# Fitting a minibinder to a DNA-deoxyinosine glycosylase

How does a small protein grip a surface where greasy and charged groups sit side by side? This site on the DNA-deoxyinosine glycosylase from Burkholderiales mixes leucines, prolines and a phenylalanine with lysine and arginines. A binder has to cover the nonpolar parts without leaving the charges cut off from both water and a partner.

The target sequence: MDRRIETLILGSFPGQASLNAAQYYAHKHNQFWRLMSAVLDCDLAALPYRARLGALLAHRIGLWDIIAHCERNGSLDSAIRNARHNDFALLKRRAPPLNKVCFNGKTAARCAPQFAGQGYAILLLPSSSPAFTVPFETKLASWRRIVAD

The starting minibinder, 94 residues long: SELKELIEKAKKLAEKKGVEADVWDAGDGYLALYVESKNAIPALFISKDVSLLLEVVEALAKASPEEFDKAMKEAAKKFRKKGVNVAENFDAND

Folding the sequences together gives this model.
């Protein structure tokens, strides 16, 4: 996570994650990179993965997998309480100017209250997954708010 | 319990309006009411006060399906004034 990010986009990757991929949103049918290309007016899909991350960083945008922070162990309330205190101290050290957190899809949004309680501005995004069949332009209208304000 | 009533009314809202609605325990006594319209407009209403969240559901239930997105924006403004924390994405194109 880069110290310069001001906006963080959190998603819930479907579990198997990237086994080896070590790449966010690598699945060819996920609309994330197409949405971000339109938001930033830059053809990110034409870039190698590291250059895509560089383009996001030029706009002070970072990516993170929220699942690790919202693990459940038998009590959602207990898991949320513990994760928030430790994770947020670390987050504030690693990304001091971070002030806005965007949640890609409903699963990631389950953790939005914890971030709001820490004073971050919260933006909810319709899922970039193609399984969420809302028209692309409708998703894009919401995704443009990532760089607004 | 009021929580069970909130969950039941959120399910009824979702069925009647053709939207997504869910309720979560957000920790520290907070509850979160999630609503996502047919146009993929999400909102999250967060409060310790279950009656305020019940009022949100009731306000949204009064709206026609055609006016649901507008009702979500109005509920966000109204209930923020009553102390509900609202996360949203209403003004995506303006």
């Amino acid at each position: 996570m880069d110290r310069r990010i001001e906006t963080l986009i959190l998603g819930s990757f479907p579990g198997q994650a990237s086994l080896n991929a070590a790449q966010y949103y690598a699945h060819k049918h996920n609309q994330f990179w197409r949405l971000m290309s339109a938001v930033l007016d830059c053809d990110l899909a034409a870039l190698p993965y590291r250059a895509r991350l560089g383009a996001l960083l030029a706009h002070r945008i970072g990516l993170w997998d929220i699942i690790a922070h919202c693990e459940r162990n038998g009590s959602l309330d207990s898991a949320i309480r513990n994760a928030r205190h430790n994770d947020f101290a670390l987050l504030k050290r690693r990304a001091p100017p971070l002030n806005k957190v965007c949640f890609n899809g409903k699963t990631a949004a389950r953790c939005a209250p914890q971030f709001a309680g820490q004073g971050y501005a919260i933006l909810l995004l319709p899922s970039s997954s193609p399984a969420f069949t809302v028209p692309f332009e409708t998703k894009l209208a919401s995704w443009r708010r990532i760089v607004a304000d | 319990s009021e929580l069970k009533e909130l969950i039941e009314k959120a399910k009824k809202l979702a069925e009647k309006k053709g939207v997504e609605a869910d309720v979560w325990d957000a920790g520290d006594g907070y509850l979160a009411l999630y609503v996502e319209s047919k146009n993929a407009i999400p909102a999250l209403f967060i409060s310790k006060d279950v009656s305020l969240l019940l009022e949100v559901v009731e306000a949204l239930a009064k709206a026609s399906p055609e006016e649901f997105d507008k009702a979500m924006k109005e509920a966000a403004k109204k209930f923020r004034k009553k102390g509900v924390n609202v996360a949203e994405n209403f003004d995506a194109n303006d």

A script chose the edits, and each variant was built on and compared with the best design so far, called the reference. All structures and outcomes came from computational predictions of the interface, and none was measured. Edited residues always belong to the binder.

## 1. A40V+N89H

In the binder's loops, A40 rested against target P126, F132 and V134, while N89 contacted target L123, S142 and R145 and hydrogen-bonded to the backbone of L124 and S142. The variant underperformed in silico. It could not be placed reliably on the target. Histidine may have disrupted the hydrogen bonds, but either edit could have been responsible.

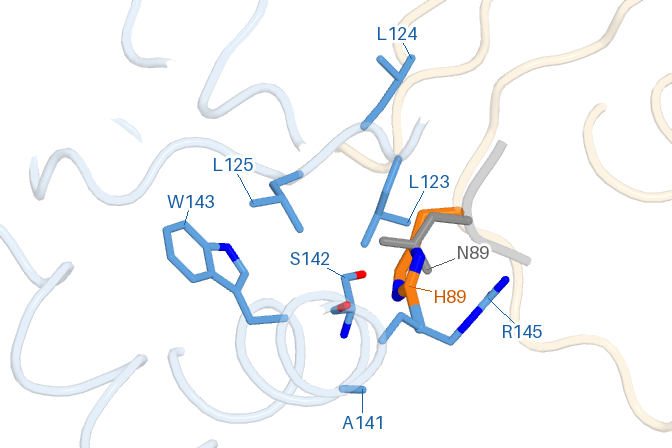
N89H near target L123, L124, S142 and R145, with the old side chain gray, the new one orange and target residues blue. Here and below, any dashes link polar atoms that lie close in one sampled model; the text counts only contacts that most of the models share.

## 2. E36D+F90H

E36, on the binder's second strand, lay against target F132, and loop residue F90 grazed target R145. Computed binding went down, and no dependable complex emerged. The shorter aspartate may have fallen short of F132, although its effect cannot be separated from the histidine's.

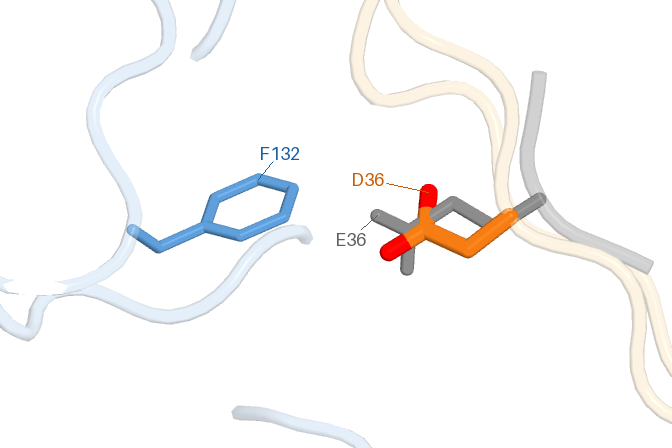
E36D beside target F132.

## 3. I41L+A43F

Loop residue I41 had only marginal contact with target S142, as did third-strand A43 with target L124. Predicted binding was essentially unchanged. L41 reached target P126, while F43 stayed peripheral. Binder A40 lost contact with target P126 and V134, so gains and losses may have cancelled. Neither edit was kept.

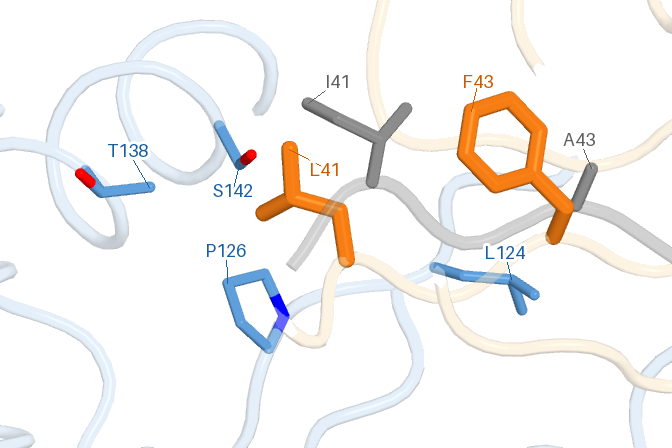
I41L+A43F with target L124, P126, T138 and S142.

## 4. D91E

D91, in a loop near the binder's end, brushed target R145. The variant performed about as well as the reference in silico and was set aside. Glutamate kept the charge and only skimmed target A141, suggesting that the extra length found little to engage.

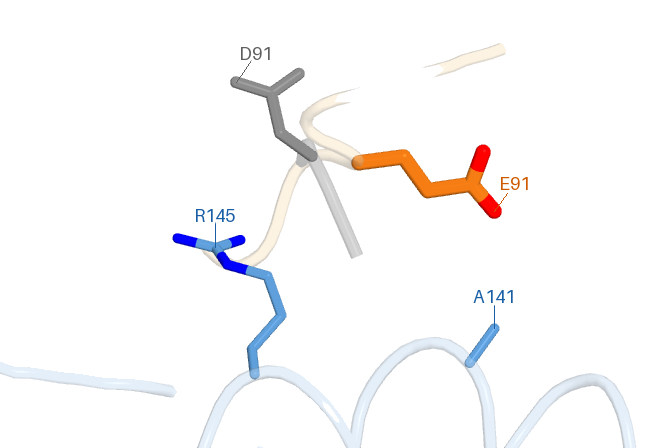
D91E near target A141 and R145.

## 5. I46E+N89M

Third-strand I46 sat against target P113, and N89 hydrogen-bonded to the target backbone at L124 and S142. Together, the edits were predicted to impair binding, and the binder's placement became uncertain. Glutamate put a charge at a nonpolar contact, while methionine removed a hydrogen-bonding amide. Either could explain the loss.

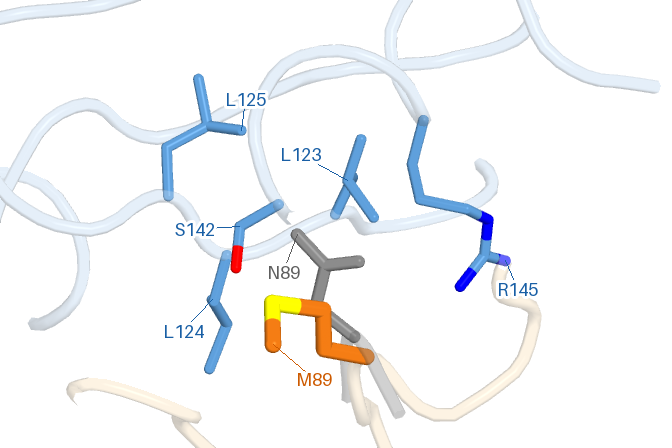
N89M, laid onto the earlier design's pose, near target L123, L124, S142 and R145.

## 6. F90Y

This edit added a hydroxyl to F90, at the fringe of target R145. Computed binding held steady. Y90 made a backbone hydrogen bond to R145, but packing slipped between binder E20 and target K106, and between binder A40 and target P126. The trade appeared roughly even, and the reference stayed.

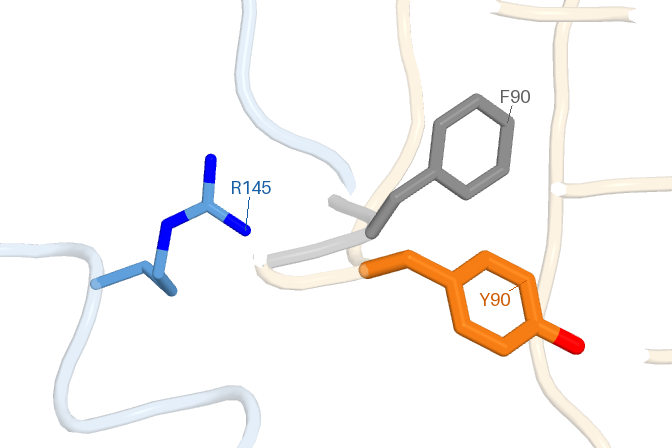
F90Y beside target R145.

## 7. A43N

The small third-strand residue A43 scarcely reached target L124. With asparagine there, the variant underperformed in silico and had no well-defined binding mode. Phenylalanine had been tolerated in variant 3, so size alone seems an unlikely cause. Asparagine's polarity or its low preference for strands may have mattered more.

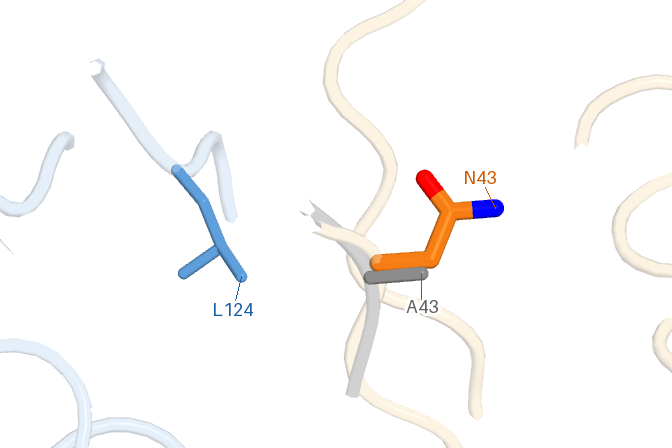
A43N next to target L124.

## 8. N85D+F90L

Fourth-strand N85 made glancing contact with target A116, and F90 did the same with target R145. Computed binding went up, making this the new reference. Both new residues remained peripheral. Elsewhere, binder A87 gained packing against target L124, and binder N89 lost its packing against R145. Extra negative charge might suit this basic site, but the contacts do not clearly explain the gain.

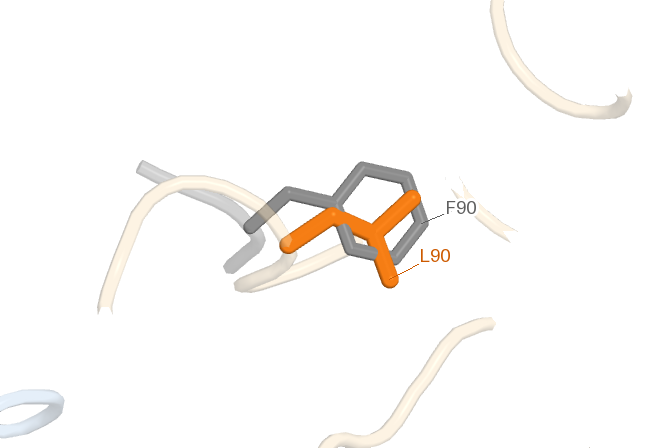
F90L, with no target residue close enough to be drawn.

## 9. Y34H

Y34, on the second strand, leaned against target K106. Computed binding fell sharply with histidine, leaving no trustworthy arrangement of the two proteins. Tyrosine's broad ring can cover lysine's hydrocarbon stem and interact favorably with its charge. The smaller, more polar histidine probably did this poorly.

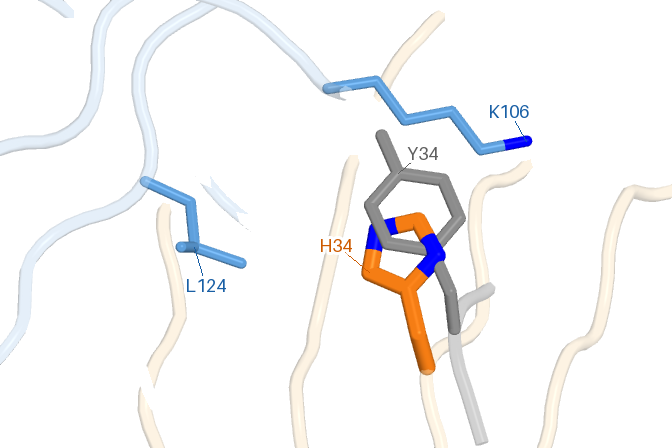
Y34H with target K106 and L124.

## 10. L44M+A92Q

Third-strand L44 contacted target P113, and loop residue A92 contacted target S142. The pair made no clear difference in silico and was not retained. M44 spread across target A109, A112 and P113, whereas Q92 only brushed target A141, S142 and R145. Broader packing at one position may have offset looser packing at the other.

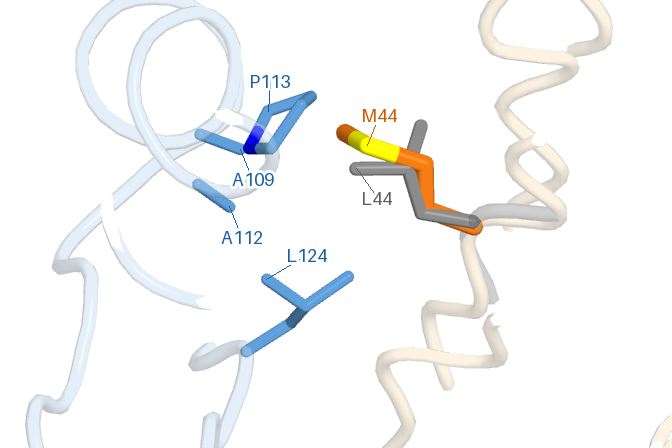
L44M among target A109, A112, P113 and L124.

## 11. E20D

On the first strand, E20 formed a salt bridge with target K106. Shortening it was predicted to improve binding, and the edit was carried forward. D20 preserved the salt bridge and also packed against the lysine, which E20 no longer did in the reference. The shorter acid plausibly held the charge pair more snugly.

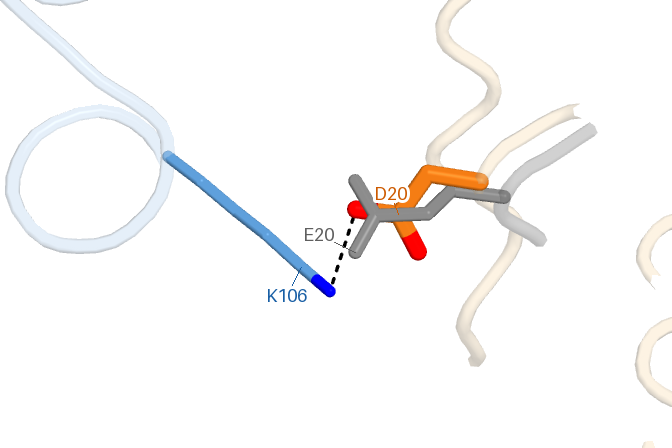
E20D beside target K106.

## 12. A26I

First-strand A26 touched target P113 and made a backbone hydrogen bond to target Q114. The isoleucine variant underperformed in silico. I26 still met the proline, but the hydrogen bond was gone. Its branched side chain may have held the binder's backbone too far from the target helix.

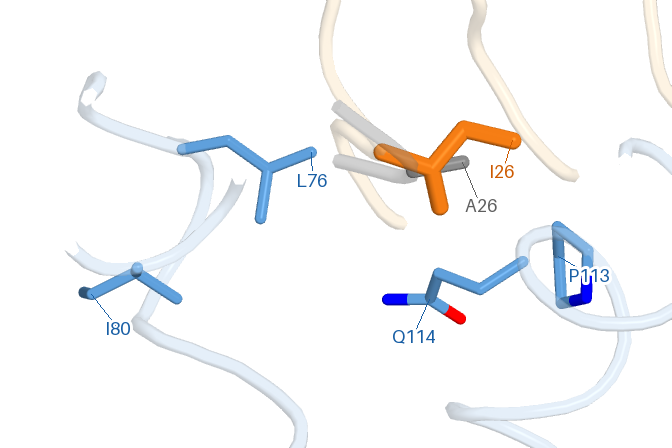
A26I near target L76, I80, P113 and Q114.

## 13. I41M+L44Y

I41 had no consistent target partner in the reference, while L44 lay against target P113. These edits were predicted to impair binding severely, and no reliable complex was found. Because methionine had been tolerated at position 44, crowding by the rigid tyrosine ring is a reasonable suspect, though I41M may have contributed.

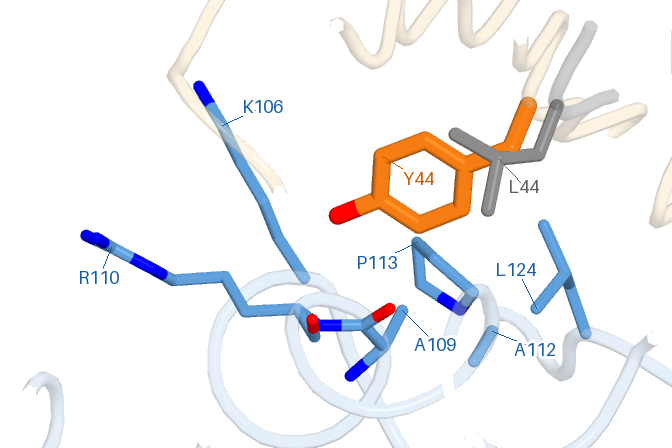
L44Y with nearby target residues, including A109, A112, P113 and L124.

## 14. A40G

A40 now rested on target F132 and V134. Removing its methyl group sent computed binding down. G40 made only faint contact with target P126, F132 and V134. The likely cost was lost nonpolar packing, perhaps compounded by a floppier loop.

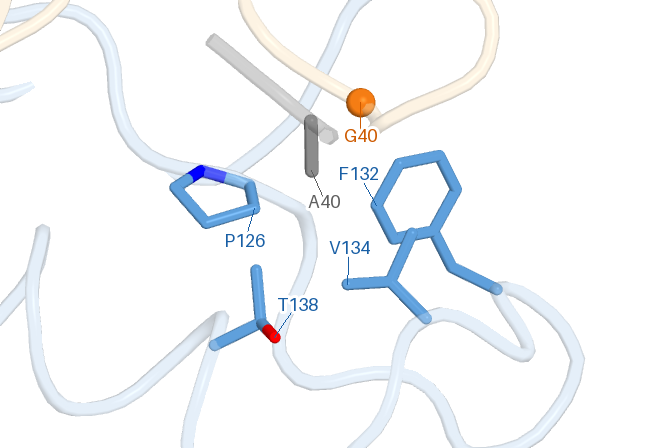
A40G facing target P126, F132, V134 and T138.

## 15. P42I

P42, on the third strand, sat against target L124. The variant outperformed the reference in silico and replaced it. I42 covered target L124, L125 and P126, and binder A40 regained its contact with P126. Binder N89 rearranged, gaining a hydrogen bond to target S142 while losing those to R145 and the L124 backbone. Isoleucine probably helped by covering more nonpolar surface, and it generally suits strands better than proline does.

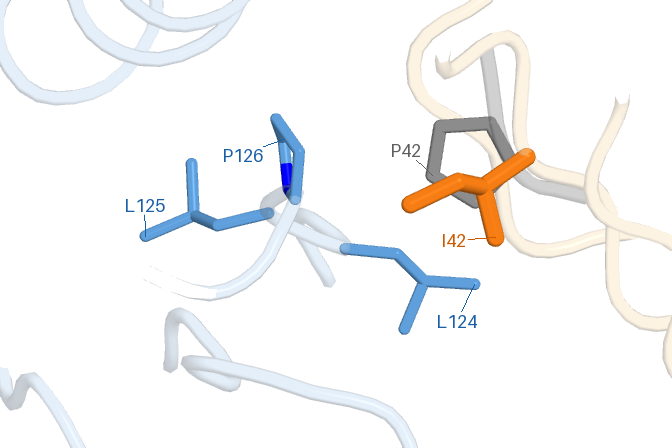
P42I alongside target L124, L125 and P126.

## 16. A32W

Second-strand A32 lay just within reach of target P113. With tryptophan in its place, the design underperformed by a wide margin in silico and lacked a convincing position on the target. The large ring probably had no room, a reminder that a light contact need not mean an empty pocket.

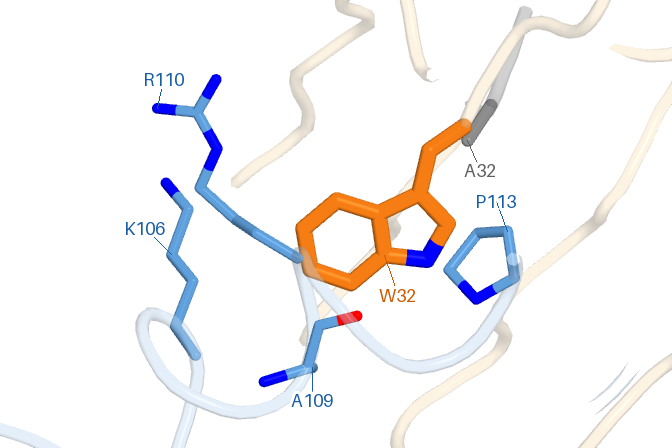
A32W, laid onto the earlier design's pose, near target K106, A109, R110 and P113.

## 17. A40P+E88W

A40 contacted target P126, F132 and V134, while fourth-strand E88 skimmed target I122, L123 and L124. Computed binding rose, and both edits entered the reference. P40 retained the contacts with F132 and V134, W88 formed a backbone-to-backbone hydrogen bond with L124, and binder L44 also reached L124. Proline may have stiffened the loop, and tryptophan may have helped align the strand, but neither was tested alone.

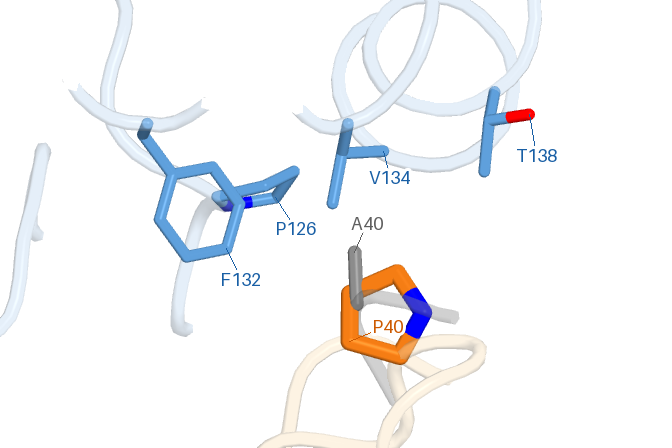
A40P facing target P126, F132, V134 and T138.

## 18. D22N

First-strand D22 shared target K106 with binder D20, each forming a salt bridge. Swapping the acid for an amide drove computed binding steeply down, and the bound arrangement became uncertain. Asparagine is nearly the same size as aspartate, so the lost charge is the most likely cause.

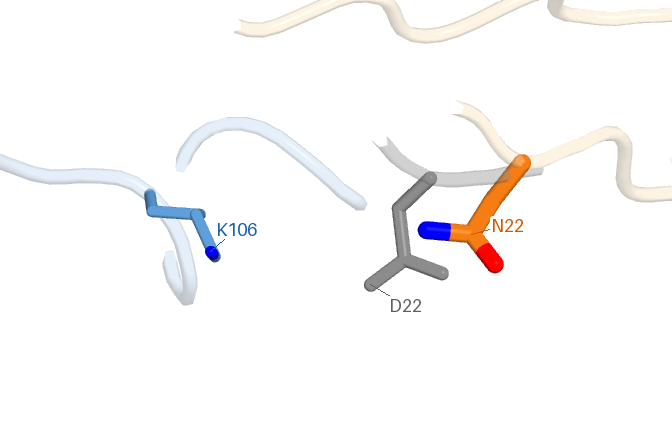
D22N beside target K106.

## The final design

The best design was variant 17, which carried E20D+A40P+P42I+N85D+E88W+F90L. It far outperformed the starting binder in silico, and its interface was predicted with confidence.

Its sequence: SELKELIEKAKKLAEKKGVDADVWDAGDGYLALYVESKNPIIALFISKDVSLLLEVVEALAKASPEEFDKAMKEAAKKFRKKGVDVAWNLDAND

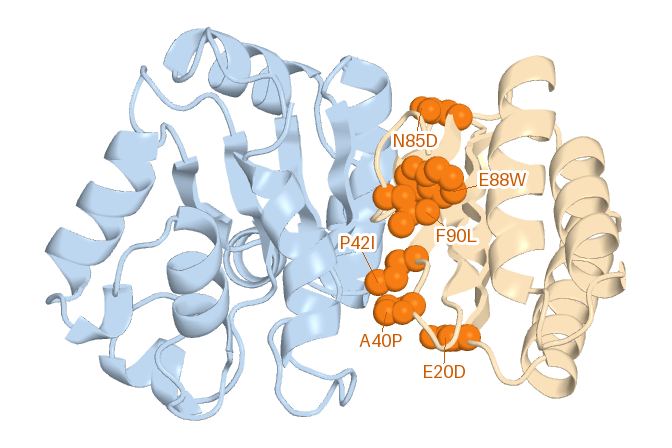
The final complex, with the target pale blue, the binder pale orange and side chains that differ from the start shown as orange spheres.

## What this target wants

Around target K106, the predictions favored negative charge backed by aromatic packing. Binder D20 and D22 supplied salt bridges, while Y34 and the unedited W24 lay against the lysine. Neutralizing D22 and replacing Y34 with histidine were among the costliest single edits.

Across the nonpolar surface, they favored hydrophobic side chains of moderate size. Binder I42 covered target L124 and P126, and binder A26, L44 and I46 gathered around target P113. At binder position 40, alanine or proline maintained packing against target F132 and V134, which glycine largely lost.

Toward the binder's end, the favored design used a backbone hydrogen bond from W88 to target L124 and hydrogen bonds from N89 to target S142 and R145. Binder D91 and D94 added salt bridges to R145.

The predictions argued against bulk at binder positions 26 and 32 and against asparagine at 43. Tyrosine at 44, glutamate at 46, a shorter acid at 36 and replacements for N89 also looked unfavorable, though each was tried only alongside another edit.